The target was neutral endopeptidase from Bradyrhizobium.

Target sequence: MSDPVSTIFEKASVKQGTEMTEAILSIDAFIEGNNQRAPLQIIVFAPERTDQSEYACLVRAPSLLGPDKLIYGIDQEQAKSLAIGFVKRLLKDKRLVDGSGKALKF

Starting nanobody, numbered sequentially rather than by an antibody scheme: QVQLQESGGGLVQAGGSLTLSCAVSGLTFDDYTMGWFRQAPGKEREFVAAIAPIDDDTYYTDSVKGRFTISRDNAKNTVFLQMNSLKPEDTAVYYCAAIYGNALGAARLEDPYDYWGQGTQVTVSS

All structures and binding effects here were computed, not measured, and could be mistaken.

## Trial 1: I54F

The binder's I54, in CDR2, only grazed the target's Q78. With I54F, predicted binding improved, and this became the baseline. The phenylalanine lay against target Q78 and L82, its larger ring probably reaching helix surface that isoleucine could not cover.

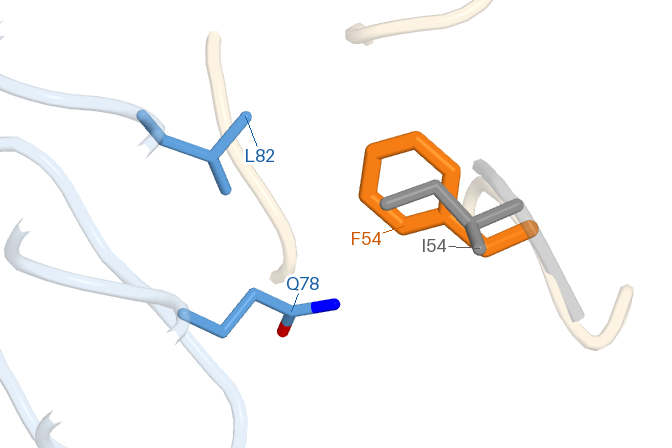
I54F beside target Q78 and L82, with the old side chain gray, the new one orange and target residues blue. Throughout, dashed lines are the polar contacts of just the one model drawn; a bond that most other predictions lack is treated as absent in the text.

## Trial 2: A106S/D114A

In the binder's CDR3, A106 touched target Y72 and hydrogen-bonded through its backbone to target E54, while D114 formed a salt bridge with target K69. The predicted outcome of A106S/D114A was a steep decline. No reliable pose emerged. Losing the charge pair may have mattered, but neither mutation was tested alone.

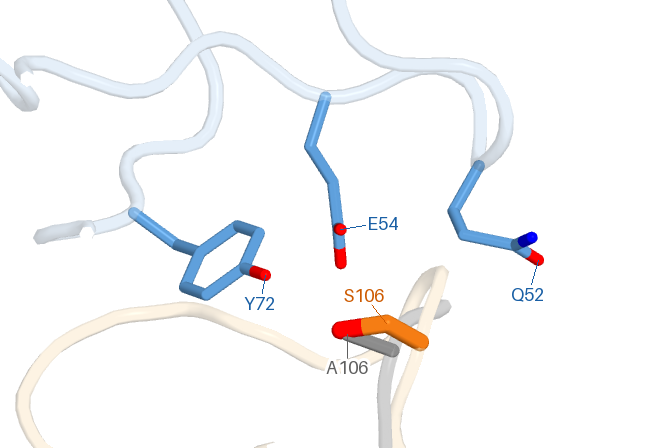
A106S overlaid on the earlier pose, near target E54 and Y72.

## Trial 3: Y100H

The binder's Y100, in CDR3, nestled against target I71, L82 and F86, hydrogen-bonding to the backbone of the last two. Under Y100H, modelled binding was far worse. The complex could not be placed confidently. Histidine is shorter and more polar, and probably could not fill this hydrophobic site.

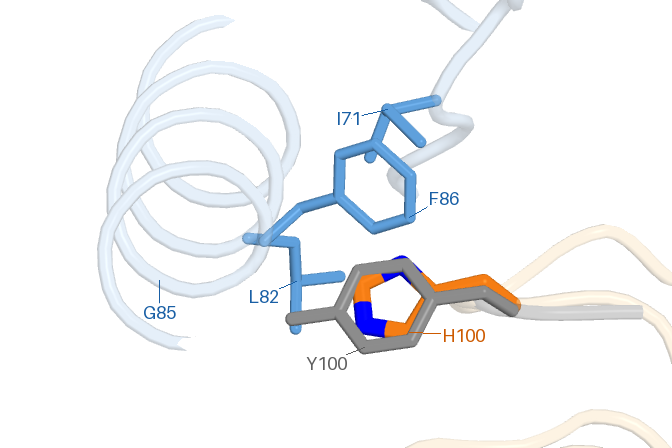
Y100H overlaid on the earlier pose, among target I71, L82 and F86.

## Trial 4: L104P

The binder's L104, in CDR3, made a backbone hydrogen bond to target E54. Where L104P was made, predicted affinity climbed, giving a new baseline. Proline gave up that bond but rested against target E54 and I74. Binder I99 also gained contact with target Y72, and binder N102 a backbone bond with target G73, suggesting a better-seated loop.

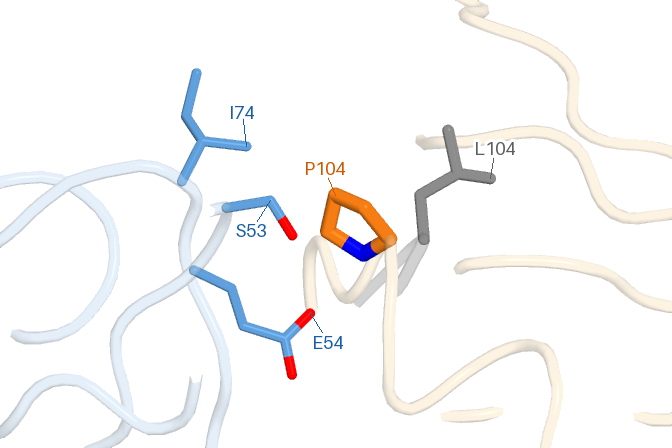
L104P beside target E54 and I74.

## Trial 5: A103D

The binder's A103 sat against target Y72. With A103D, predicted binding weakened sharply. No dependable pose was found. A carboxylate probably fitted poorly beside the aromatic ring and the target's acidic E54.

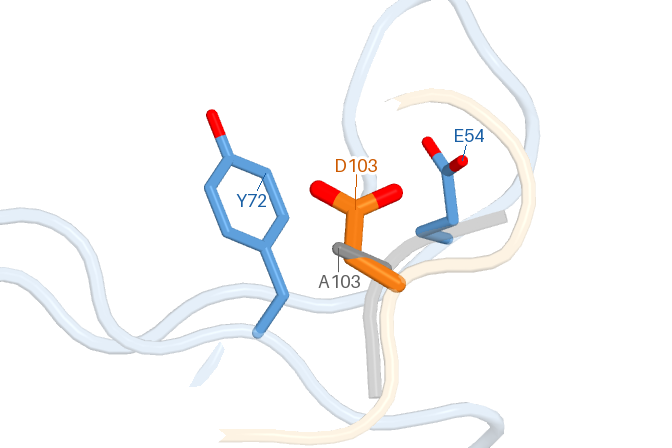
A103D near target E54 and Y72.

## Trial 6: I99L/G105R

In CDR3, the binder's I99 touched target Y72, and G105 hydrogen-bonded through its backbone to target E54. The computed outcome of I99L/G105R was an improvement, and both were carried forward. Both old contacts survived, while the arginine added a salt bridge to E54 and leaned on target D51. Positive charge plausibly suited this acidic patch, though neither mutation was isolated.

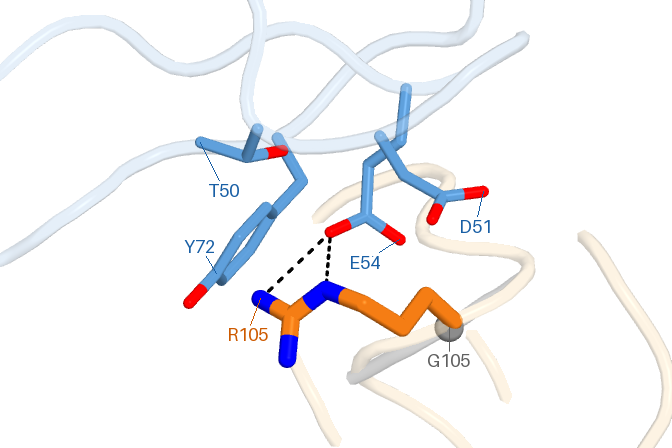
G105R beside target D51 and E54.

## Trial 7: N102R

The binder's N102 made backbone hydrogen bonds with target Y72 and G73, touched target I74 and Q78, and hydrogen-bonded to Q78. Under N102R, predicted binding was much worse. Only the backbone bonds remained, and binder R105 lost its salt bridge. Arginine was probably too long to replace the compact amide.

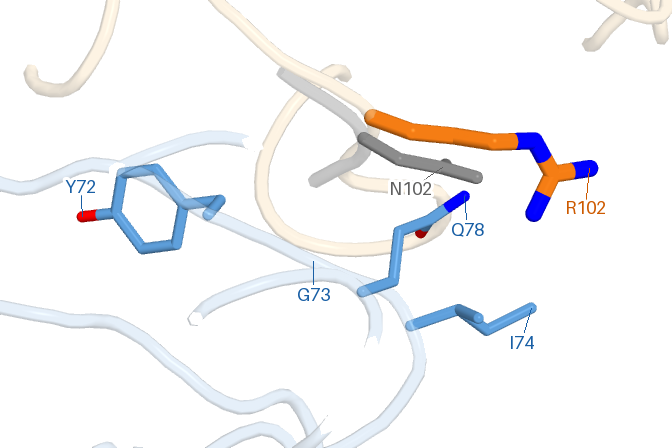
N102R near target Y72, G73, I74 and Q78.

## Trial 8: G101E

The binder's G101 lightly brushed target Y72 and L82. Where G101E was made, expected affinity fell steeply. The variant had no trustworthy pose. This position may lack room for a side chain, or need a backbone shape that glycine allows.

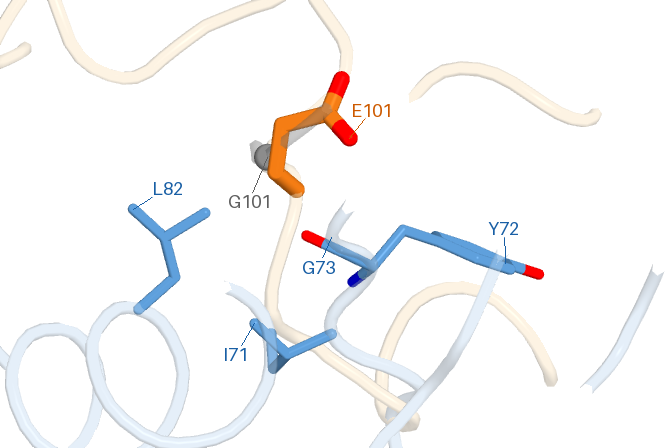
G101E overlaid on the earlier pose, near target Y72 and L82.

## Trial 9: P104G

The binder's P104 rested against target E54 and I74. With P104G, modelled binding weakened. Glycine hardly reached E54, and binder L99, N102 and R105 each lost a contact. Removing the ring probably cost packing and loosened the surrounding loop.

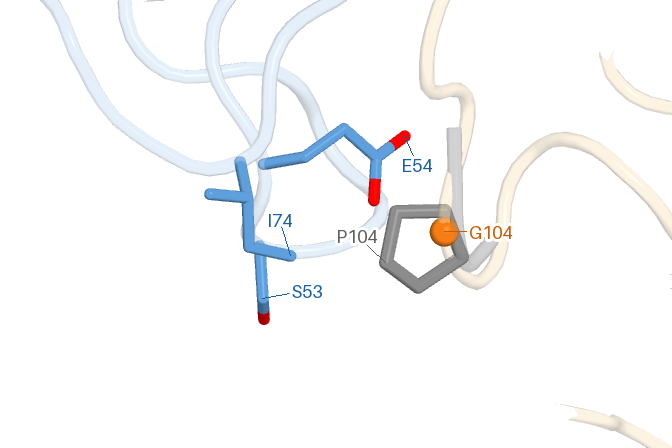
P104G beside target E54 and I74.

## Trial 10: T28L

The binder's T28, in CDR1, lay against target R89. For T28L, the prediction was essentially no change, and the baseline stayed. Leucine made the same contact, so the extra hydrophobic bulk apparently offered little here.

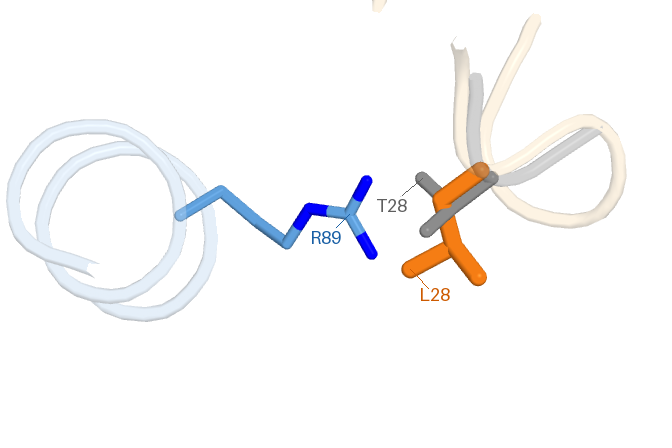
T28L beside target R89.

## Trial 11: R105N/A106K

The binder's R105 touched target D51 and formed a salt bridge with target E54, A106 touched target Y72, and both backbones bonded to E54. Under R105N/A106K, predicted binding was far worse. Asparagine kept the backbone bond and hydrogen-bonded to D51, but lysine found no steady partner, and neighboring contacts shifted. The lost charge pair, crowding at 106, or both could have been responsible.

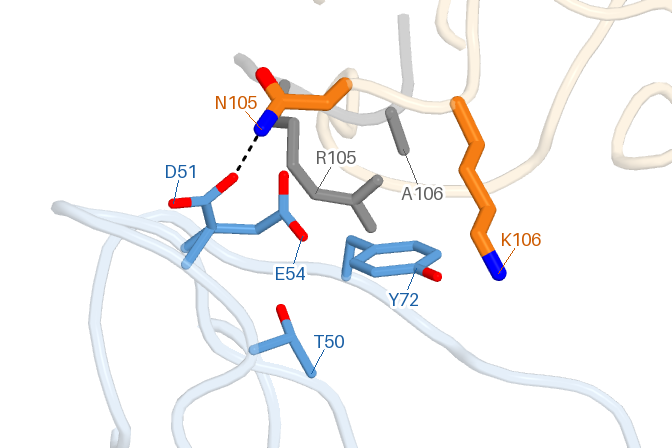
R105N/A106K near target D51, E54 and Y72.

## Trial 12: Y100L

The binder's Y100 bridged target I71, L82 and F86. Where Y100L was made, computed affinity dropped sharply. Leucine still touched I71 and F86 but lost L82 and both hydrogen bonds, while binder T28, L99 and N102 each lost a contact. Hydrophobicity alone seemed insufficient without tyrosine's reach and hydroxyl.

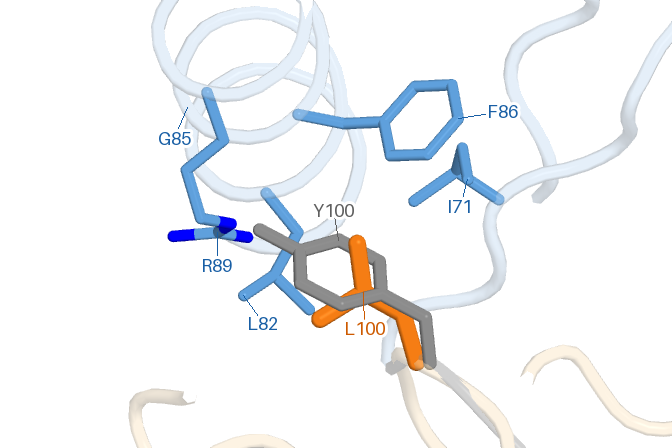
Y100L among target I71, L82 and F86.

## Trial 13: P112R

The binder's P112, in CDR3, just skimmed target K69 and Y72. With P112R, predicted binding held about steady, and the mutation was not kept. Arginine hydrogen-bonded to Y72, while binder R105 switched its salt bridge from target E54 to D51. The added bond may have been too exposed to matter much.

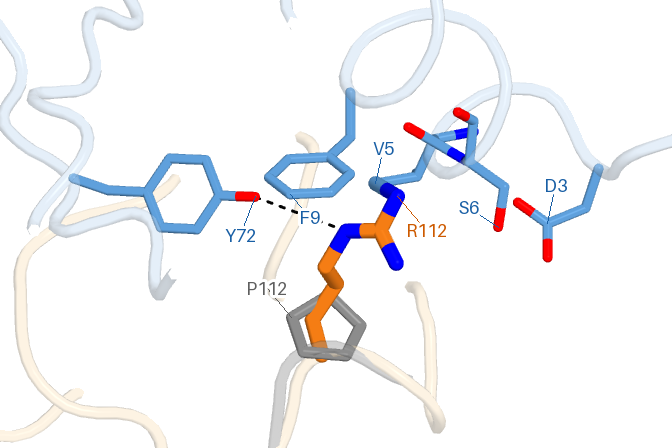
P112R near target D3, V5, S6, F9 and Y72, with the old binder overlaid on the new pose.

## Trial 14: L99F

The binder's L99 leaned on target Y72. The modelled outcome of L99F was a decline. Although larger, phenylalanine scarcely met Y72, suggesting that its flat ring fitted less well than a branched aliphatic side chain.

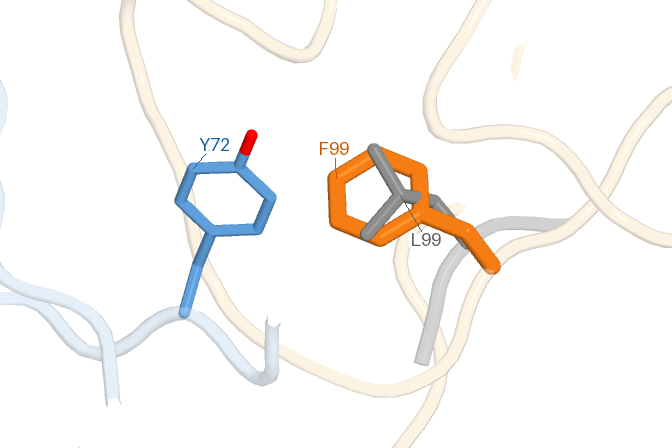
L99F beside target Y72.

## Trial 15: Y100I

The binder's Y100 contacted target I71, L82 and F86 and bonded to the helix backbone. Under Y100I, predicted binding was much worse. Isoleucine reached only I71. Binder N102 also lost target Q78, and binder P104 lost target I74. Like histidine and leucine, isoleucine was probably too short to anchor the loop.

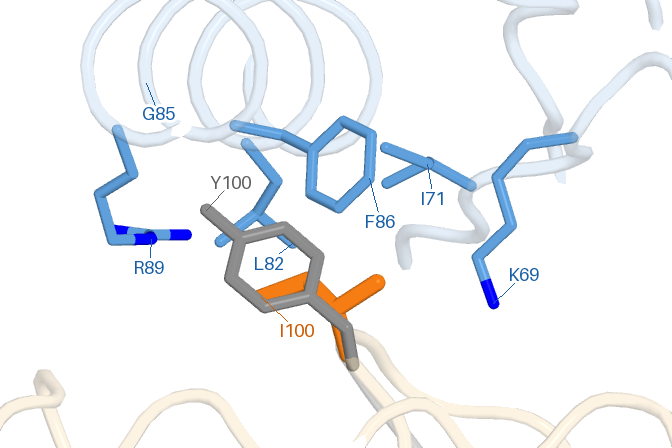
Y100I among target I71, L82 and F86.

## Trial 16: A103R

The binder's A103 held its methyl group against target Y72. Where A103R was made, expected affinity fell heavily. Arginine touched and hydrogen-bonded to Y72, but binder T28, L99 and N102 each lost a contact. Since both charges fared badly here, the position probably needed something small and neutral.

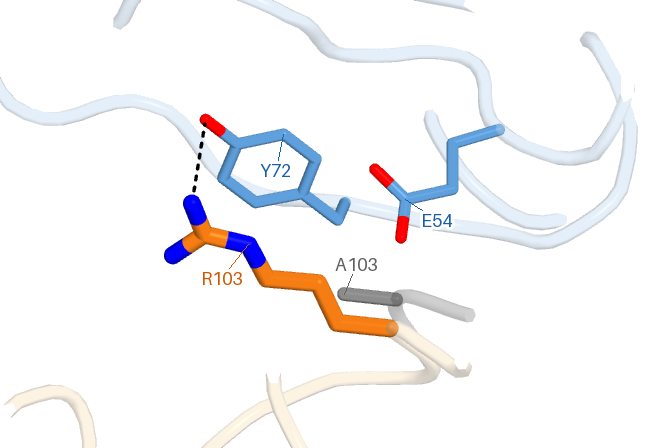
A103R near target E54 and Y72.

## Trial 17: G101P

The binder's G101 made only faint contact with target Y72 and L82. With G101P, predicted binding weakened greatly. As with glutamate, no credible pose resulted, again suggesting a need for glycine's small size or backbone freedom.

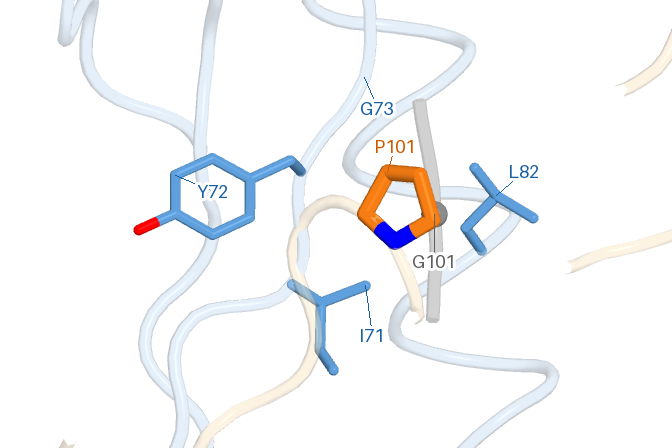
G101P overlaid on the earlier pose, near target Y72 and L82.

## Trial 18: D57S/P104G

The binder's D57, in CDR2, had no stable target contact, while P104 touched target E54 and I74. The computed outcome of D57S/P104G was a decline. Serine found no partner either, glycine only grazed E54, and binder T28, L99 and R105 each lost a contact. P104G alone had also lowered predicted binding, so it was the likely cause.

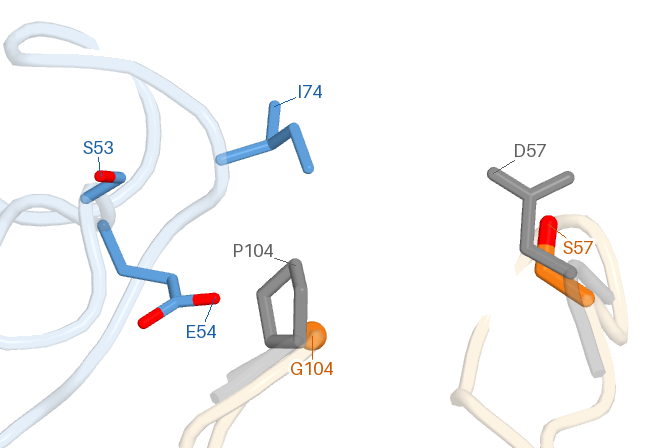
P104G/D57S, with target S53, E54 and I74.

## Trial 19: P104R

The binder's P104 sat against target E54 and I74. Under P104R, predicted binding was largely unaffected, and the baseline stayed. Arginine touched target S53 and I74 and restored the backbone bond to E54, but binder N102 lost I74 and binder R105 its salt bridge. Proline and arginine both reached I74, unlike leucine and glycine, which may explain why they fared better.

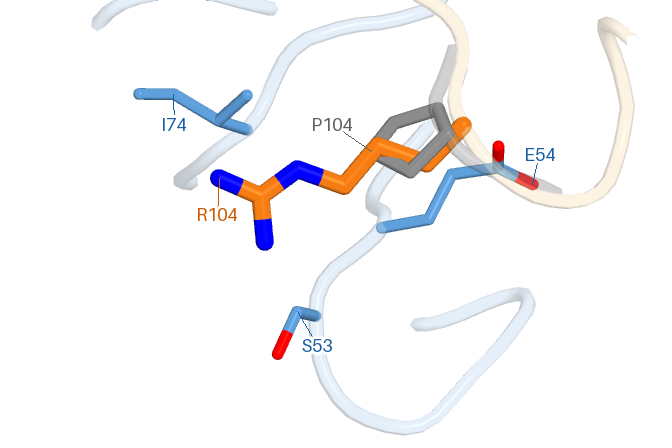
P104R beside target S53, E54 and I74.

## What the target wanted

The best design carried I54F/I99L/L104P/G105R. It had a confidently modelled interface and was predicted to bind far better than the start.

Final sequence: QVQLQESGGGLVQAGGSLTLSCAVSGLTFDDYTMGWFRQAPGKEREFVAAIAPFDDDTYYTDSVKGRFTISRDNAKNTVFLQMNSLKPEDTAVYYCAALYGNAPRAARLEDPYDYWGQGTQVTVSS

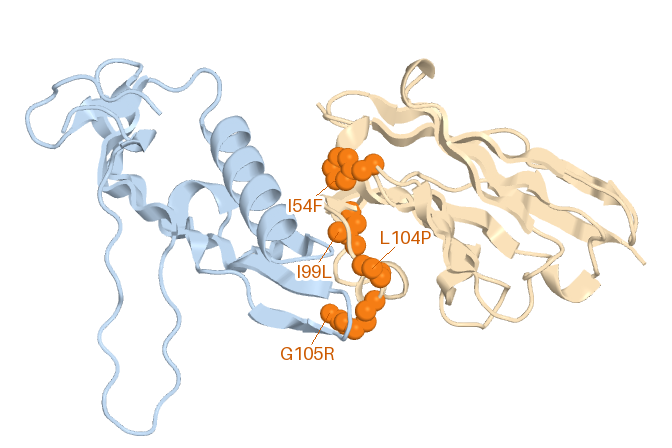
The final complex, with the target pale blue, the binder pale orange and side chains that differ from the start as orange spheres.

CDR3 carried most of the interface. The predictions favored tyrosine at binder position 100, spanning target I71, L82 and F86, and glycine at 101. They favored asparagine at 102, pairing with the backbone of target Y72 and G73 and bonding to Q78, with alanine at 103 and an aliphatic residue at 99 against Y72. Position 104 did best with proline or arginine reaching target I74. In CDR2, an aromatic ring at 54 suited target Q78 and L82.

Binder R105 near the target's acidic D51 and E54, A106 against target Y72, and D114 opposite target K69 also appeared worth keeping, although each was changed only alongside another mutation. Binder positions 28 and 112 tolerated the replacements tried.

The predictions argued against shortening the binder's Y100, replacing G101, putting arginine at 102 or either charge at 103, and using phenylalanine at 99 or glycine at 104.